# Design review: a minibinder against archaeal 5-formyltetrahydrofolate cyclo-ligase

Target sequence: MAIPNPQEQKEKIREETLEKRDSLKKEQVREYSEQIKKRLFVVDAFSKSRIVLFYASFGNEVRTHEMIAESLLSKKILLPKMVQQEIVPSLILTMENLILNDRGILEPIEALPVRLSNIDAVIVPGITFDTQGHRLGFGKGYYDKFLKKVPRAVKIGLAFDFQVVDGIPPEPHDVGMDAVVTESRVINKKKK

Starting binder, 64 residues: MEALRRLFPEADDQTIGYLYMIARQYGFLDENGELDEAKLRRDYEEFREIYRKLFGKDPPPMRR

The predicted pose of the binder on its target:
């Protein structure tokens, strides 16, 4: 009886999911991201959060630019600034506090850090999620390392529905999502 | 992006970055990743509306 290699399973899942995402047309990304925004905004844990860390979307990721701009009207918004290969959540007051970096991603011009314990929610990017809250990223572990520093913050993954799979091989030190929001549903981590 | 600098001569480098981000993410680049100037001119009001929604003000004027 052959036991699948967990690392090979993860790489295959990552490749298949990225291929599907890369095939999306920009209009599909726009429409699905709008539906995801509407669902996110009525998730209780998000709507009641006052201090939220978003990621700035790139390529065919779930688009966050409009979510960020709209959330600035009523919430304190942080975006990641990479400093020495670590995520530094940095406060912005307007979208004009951002600048396009060399990778084509908007990031804060200045590092305006906050106490990490004050962050109520983190909107987490990923390649793949499962229904138990596991997440598969790009393999560099920056979010995995950062999320351990904010254990009390609600972790909400954003994904197109095809990015949600039945199971991702877990790692002992992975930080799970509390919820995943897609264009068609909200998947809450179930307590049993 | 050289085409965006030519079309928006009053935009500073930071604003050119915003214009490029919108062009890339909202479908104003051609299949080669270059600015689709014909689409931008044709659909300029849509492009302008996206910029307003994100930044709360109009972009600098576009040159004809």
């Amino acid at each position: 009886m052959a036991i699948p290699n967990p690392q090979e399973q993860k790489e295959k899942i990552r490749e298949e999911t990225l291929e599907k995402r890369d095939s999306l047309k920009k209009e599909q990304v726009r429409e699905y991201s709008e539906q995801i925004k509407k669902r996110l905004f009525v998730v209780d844990a998000f709507s009641k959060s006052r201090i939220v860390l978003f990621y700035a979307s790139f390529g065919n990721e779930v688009r966050t630019h409009e979510m960020i701009a709209e959330s600035l009207l009523s919430k304190k918004i942080l975006l990641p600034k990479m400093v020495q290969q670590e995520i530094v959540p940095s406060l912005i007051l307007t979208m004009e506090n951002l600048i396009l970096n060399d990778r084509g991603i908007l990031e804060p011009i200045e590092a305006l850090p906050v106490r990490l314990s004050n962050i109520d929610a983190v909107i987490v990017p990923g390649i793949t999620f499962d229904t138990q809250g596991h997440r598969l990223g790009f393999g560099k572990g920056y979010y995995d390392k950062f999320l351990k520093k904010v254990p009390r913050a609600v972790k909400i993954g954003l994904a197109f529905d095809f990015q949600v799979v039945d199971g991702i091989p877990p790692e002992p030190h992975d930080v799970g999502m509390d919820a995943v929001v897609t264009e068609s549903r909200v998947i809450n981590k179930k307590k049993k | 992006m050289e085409a965006l600098r030519r079309l928006f001569p009053e935009a500073d480098d930071q604003t050119i970055g915003y214009l490029y981000m919108i062009a890339r993410q909202y479908g104003f680049l051609d299949e080669n990743g270059e600015l689709d100037e014909a689409k931008l001119r044709r659909d300029y009001e849509e492009f302008r509306e996206i910029y307003r929604k994100l930044f709360g003000k109009d972009p600098p004027p576009m040159r004809r």

The site on this cyclo-ligase has two main parts. One includes target Phe58, Gly59 and Arg63 in a loop, followed by helical His65 and Glu66. The other offers the hydrophobic side chains of Met95, Leu98, Leu100 and Leu106, with accessible backbone at Glu96 and Leu98. The binder's second helix spans both parts, and its third helix adds contacts alongside.

All structures and binding effects here come from computation, not experiment. Each variant is compared with the reference, the best design so far.

## Tyr20Phe, Glu46Gln and Phe55Tyr

In the starting binder, Tyr20 rests on target Leu100, Glu46 forms a salt bridge with target Arg30, and Phe55 lies against target Met95. Together, the substitutions are predicted to be very harmful, leaving no reliable bound arrangement. Losing the charge pair or placing a hydroxyl beside methionine could be responsible, but the effects cannot be separated.

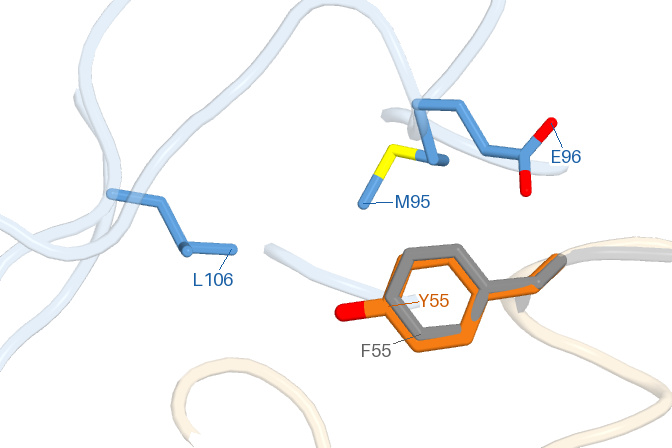
Phe55Tyr overlaid on the reference pose, with the old side chain gray, the new one orange, and target Met95, Glu96 and Leu106 blue. Dashes in these pictures mark polar contacts in a single prediction; the text follows the consensus of the predictions, so the two can differ.

## Tyr18Met, Met21His and Lys53Asp

Binder Tyr18 hydrogen-bonds to the backbone of target Glu96 and Leu98 and contacts Leu106. Binder Met21 sits among target His65, Leu100 and Leu106, while binder Lys53 touches target Glu66. Predicted affinity decreases sharply, and the binder cannot be placed with confidence. Each change is a plausible cause: methionine lacks tyrosine's hydroxyl, histidine brings polarity among leucines, and aspartate puts negative charge near a glutamate.

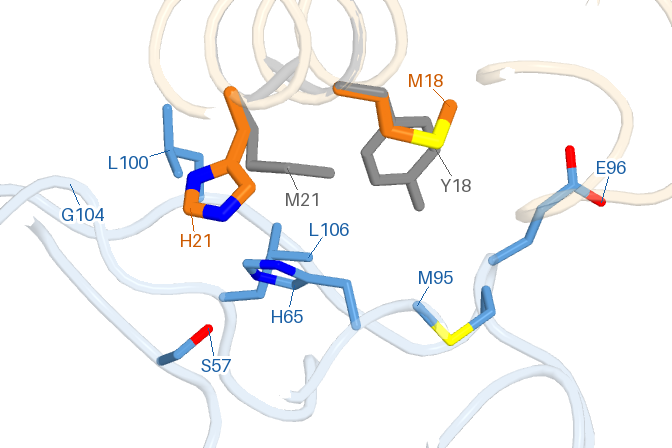
Tyr18Met and Met21His overlaid on the reference pose, near target His65, Glu96, Leu100 and Leu106.

## Tyr18Arg, Tyr26Thr and Leu54Phe

Along with the backbone-binding Tyr18, this variant replaces binder Tyr26, which lies against target Arg63 and hydrogen-bonds to Glu66, and binder Leu54, which contacts target His65 and Glu66. The combination is expected to hurt badly. No dependable complex emerges, possibly because removing both tyrosines weakens the hold on both parts of the site.

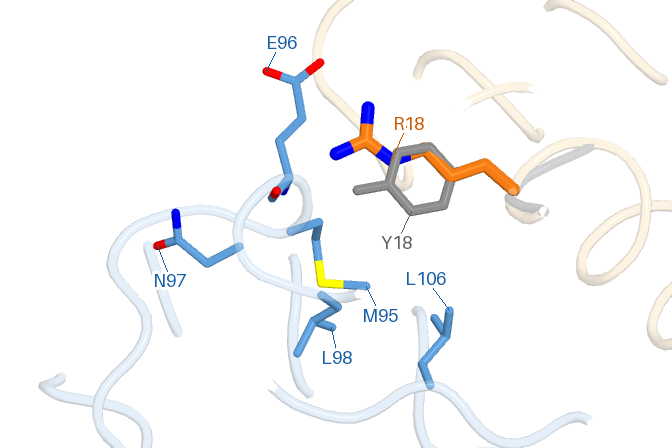
Tyr18Arg overlaid on the reference pose, beside target Glu96, Leu98 and Leu106.

## Tyr26Lys

Only binder Tyr26, the partner of target Arg63 and Glu66, changes here. Lysine is predicted to be very harmful, with no clear binding mode. Although it could in principle pair with the glutamate, it probably loses the ring's flat contact with the arginine and may be repelled by it.

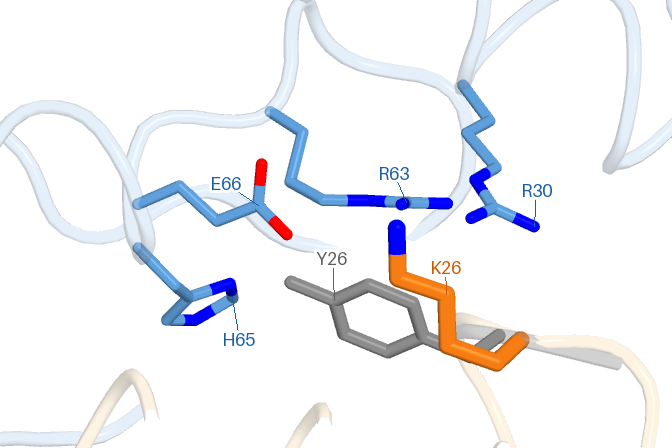
Tyr26Lys overlaid on the reference pose, near target Arg30, Arg63, His65 and Glu66.

## Gln25His

Binder Gln25 hydrogen-bonds to the backbone of target Gly59, and its own backbone bonds to target Arg63. With histidine, predicted affinity falls steeply and the binder's position becomes uncertain. The shorter, stiffer side chain likely cannot reproduce the amide's hydrogen-bond geometry at this loop.

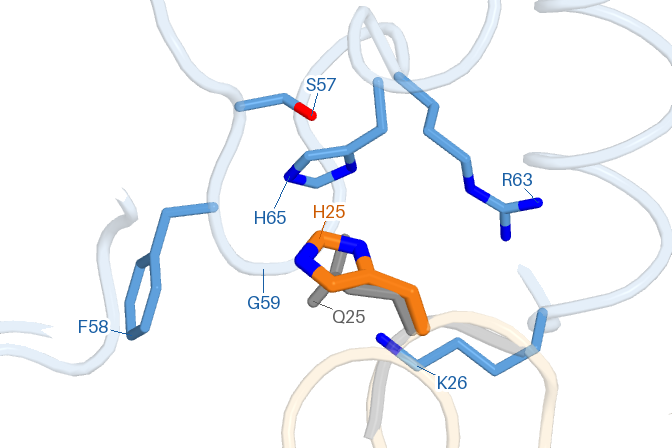
Gln25His overlaid on the reference pose, among target Ser57, Phe58, Gly59 and Arg63.

## Leu35Val

Binder Leu35 lies in a loop and has no lasting contact with the target. Valine is predicted to be helpful. It makes no persistent contact either, so the interface does not explain the gain. This variant replaces the starting design as the reference.

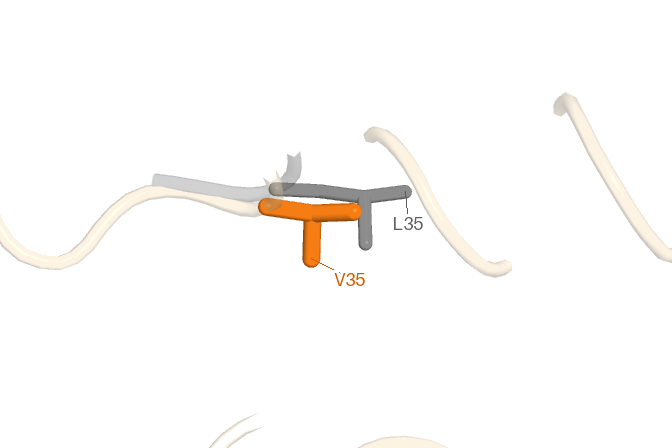
Leu35Val, with no target residue near enough to show.

## Arg24Gln

Binder Arg24, on the second helix, leans on target Phe58. Predicted affinity increases with glutamine. The new residue only grazes target Lys26, Phe58, Gly59 and Gly104, but neighbouring binder Gln25 gains a hydrogen bond to target Ser57. A smaller, neutral side chain may let the helix settle better against this loop. The reference now carries Leu35Val and Arg24Gln.

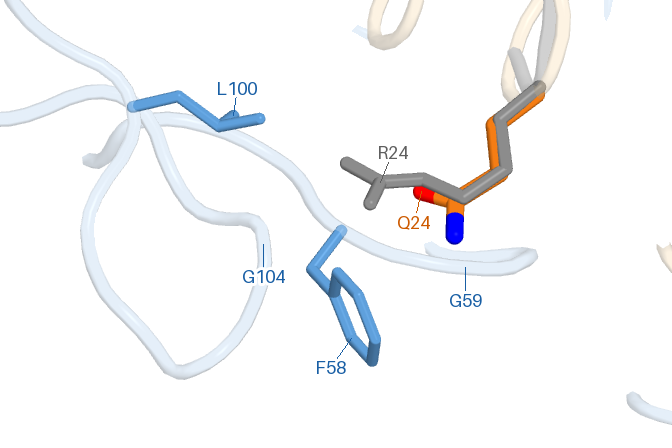
Arg24Gln beside target Phe58, Gly59, Leu100 and Gly104.

## Arg52Lys

Binder Arg52, on the third helix, has no regular partner on the target. The substitution is predicted to be harmless but brings no gain, and is not kept. Lysine preserves the charge and also stays out of steady contact. Binder Lys53 now comes near the like-charged target Lys37, at no evident cost.

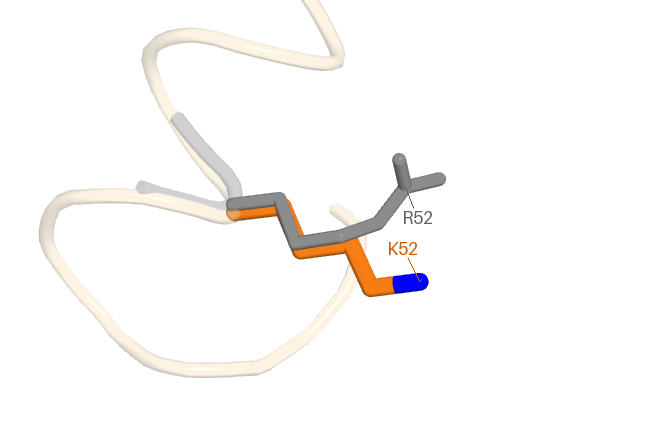
Arg52Lys, with no target residue within drawing range.

## Leu54Lys

Binder Leu54 presses against target His65 and Glu66. Lysine is expected to hurt severely, and no convincing complex results. Despite the nearby glutamate, this position seems to need a branched hydrophobic shape more than a complementary charge, perhaps because partly burying an amine is costly.

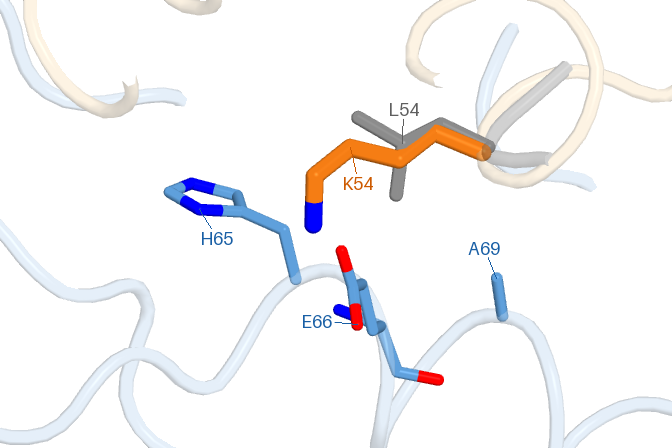
Leu54Lys overlaid on the reference pose, against target His65, Glu66 and Ala69.

## Tyr18Phe, Tyr26Arg and Lys53Asp

Binder Tyr18 bonds to the target backbone at Glu96 and Leu98, Tyr26 engages target Arg63 and Glu66, and Lys53 also meets that glutamate. Predicted affinity decreases greatly, without a trustworthy bound structure. Phenylalanine removes a hydrogen-bonding hydroxyl, and the other substitutions each risk repulsion between like charges. Any of them could contribute.

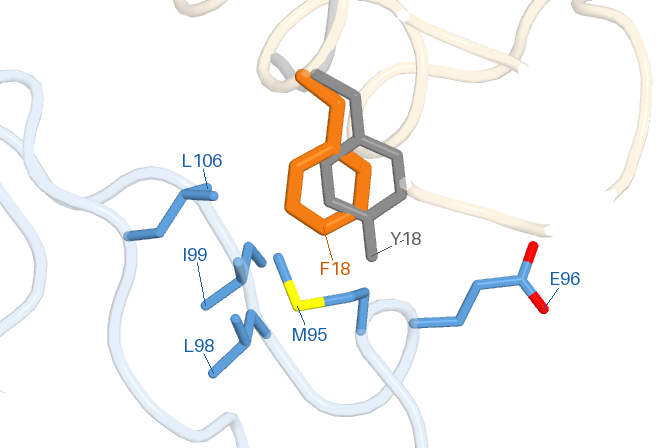
Tyr18Phe overlaid on the reference pose, near target Glu96, Leu98 and Leu106.

## Gln14Tyr

Binder Gln14 hydrogen-bonds to the backbone of target Glu96. With tyrosine, predicted affinity is essentially unchanged. The ring rests on target Ile99 and Ile109 instead, suggesting that hydrophobic contact offsets the lost bond. The reference keeps glutamine.

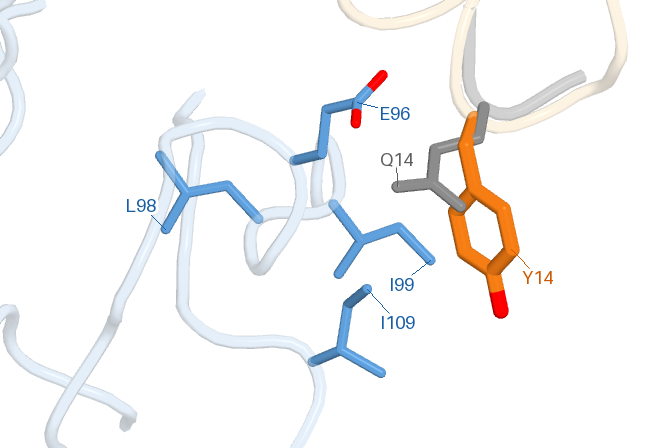
Gln14Tyr with target Glu96, Leu98, Ile99 and Ile109.

## Ala38Glu

Binder Ala38 is on the third helix and does not consistently touch the target. Glutamate is expected neither to help nor to hurt. It finds no steady partner, which probably explains why the charge is tolerated. The reference is unchanged.

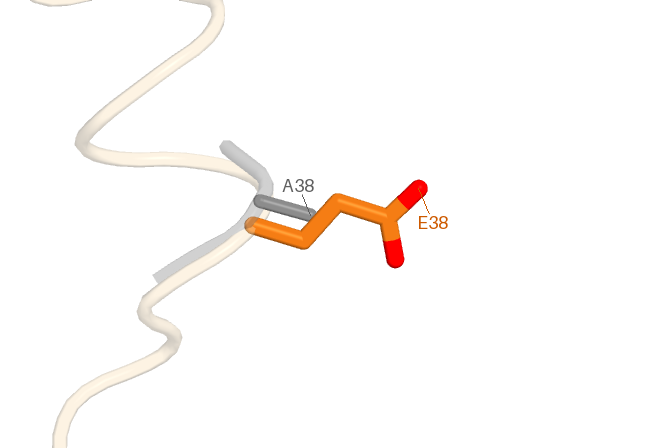
Ala38Glu, with the target too distant to appear.

## Gly17Phe

Binder Gly17, on the second helix, just brushes target Leu100. Phenylalanine is predicted to be highly harmful, and the binder has no well-defined placement. A light contact need not mean spare room: glycine may permit a close approach that a large ring blocks.

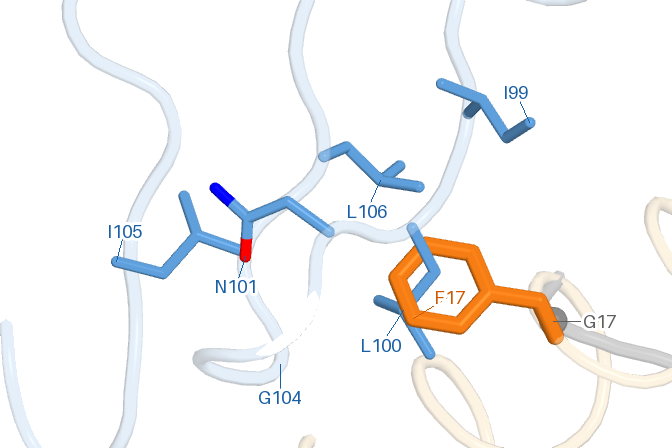
Gly17Phe overlaid on the reference pose, near target Leu100, Asn101, Gly104 and Leu106.

## Tyr18Trp, Tyr20Trp and Leu54Ile

Binder Tyr18 contacts target Glu96, Leu98 and Leu106, Tyr20 covers target Leu100, and Leu54 meets target His65 and Glu66. The combination is predicted to be helpful, and all three substitutions enter the reference.

Trp18 keeps the hydrogen bond to the Leu98 backbone and lies against Glu96, though it gives up the bond to Glu96 and the packing with Leu98 and Leu106. Trp20 still covers Leu100, and Ile54 adds target Met95 to its partners. Elsewhere, binder Gln24 gains a hydrogen bond to the backbone of target Gly59, Gln25 trades packing with target His65 for Ser57, and binder Lys53 leaves target Glu66.

Changing shape while preserving aromatic or aliphatic character may improve the overall fit, but no single substitution can be credited.

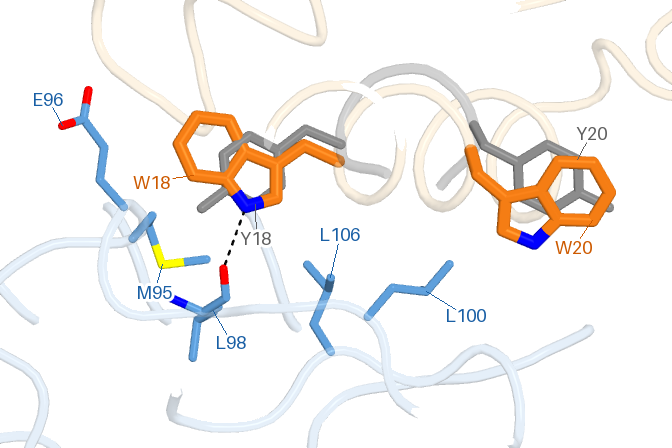
Tyr18Trp and Tyr20Trp against target Met95, Glu96, Leu98, Leu100 and Leu106.

## Trp18Arg, Gln24Trp and Ile54Arg

Binder Trp18 engages target Glu96 and Leu98, Gln24 fits against target Lys26, Phe58 and Gly59, and Ile54 touches target His65, Glu66 and Met95. This set is expected to hurt greatly and yields no credible docking. The arginines put charge at packing positions, and tryptophan may crowd the target loop, though their shares of the loss are unknown.

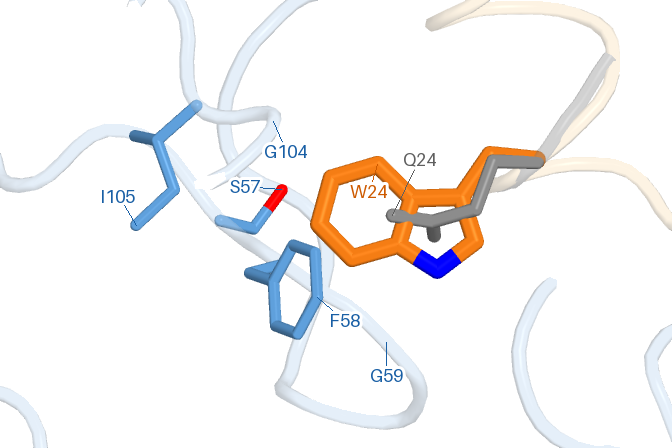
Gln24Trp overlaid on the reference pose, near target Ser57, Phe58, Gly59 and Gly104.

## Tyr26Asp, Ile54Met and Phe55Arg

Binder Tyr26 bridges target Arg63 and Glu66, while Ile54 and Phe55 both contact target Met95. Predicted affinity drops far below that of the reference, which stands, and the bound geometry is unresolved. Losing both aromatic rings is a plausible cause, as is bringing aspartate near target Glu66. Methionine at position 54 cannot be judged separately.

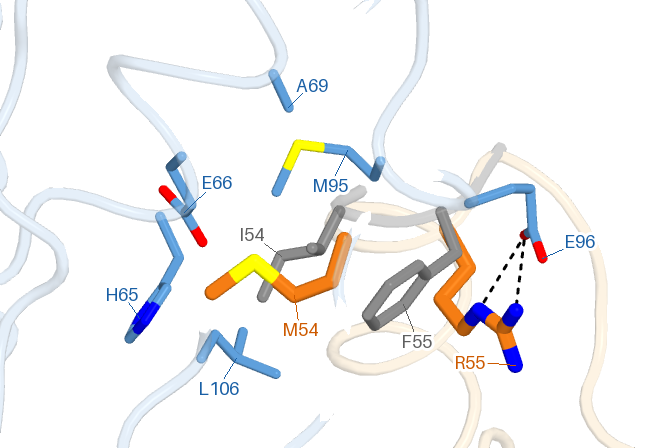
Ile54Met and Phe55Arg with target His65, Glu66, Met95 and Glu96.

## The final design

The best design carries Tyr18Trp, Tyr20Trp, Arg24Gln, Leu35Val and Leu54Ile. Its predicted affinity is far higher than the starting binder's, and its interface is modelled with confidence.

Final sequence: MEALRRLFPEADDQTIGWLWMIAQQYGFLDENGEVDEAKLRRDYEEFREIYRKIFGKDPPPMRR

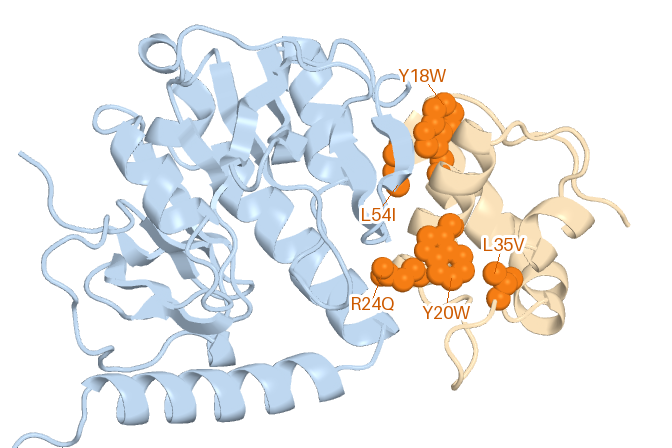
The whole final complex, with the target pale blue, the binder pale orange and the substituted side chains as orange spheres.

## What this target wants from a binder

The predictions favor a helix that combines hydrophobic packing with hydrogen bonds to the target's backbone. Binder position 18 suits an aromatic hydrogen-bond donor facing target Leu98, and position 20 an aromatic ring over target Leu100, with binder Met21 against target His65 and Leu106. Along the target's Ser57 to Gly59 loop, glutamines at binder positions 24 and 25 fare best, and Tyr26 supplies a ring for target Arg63 and a hydroxyl for Glu66. Position 14 accepts glutamine or tyrosine.

On the third helix, the favored designs have a branched hydrophobic residue at 54 and phenylalanine at 55 near target Met95, followed by a loop where Lys57 pairs with target Glu96.

Single substitutions argue against a bulky ring at binder position 17, histidine at 25, and lysine at 26 or 54. Combined substitutions also suggest caution with arginine at 18 or 55 and aspartate near target Glu66. Although the site has charged residues, the predictions favor meeting it mainly with neutral, closely fitting side chains.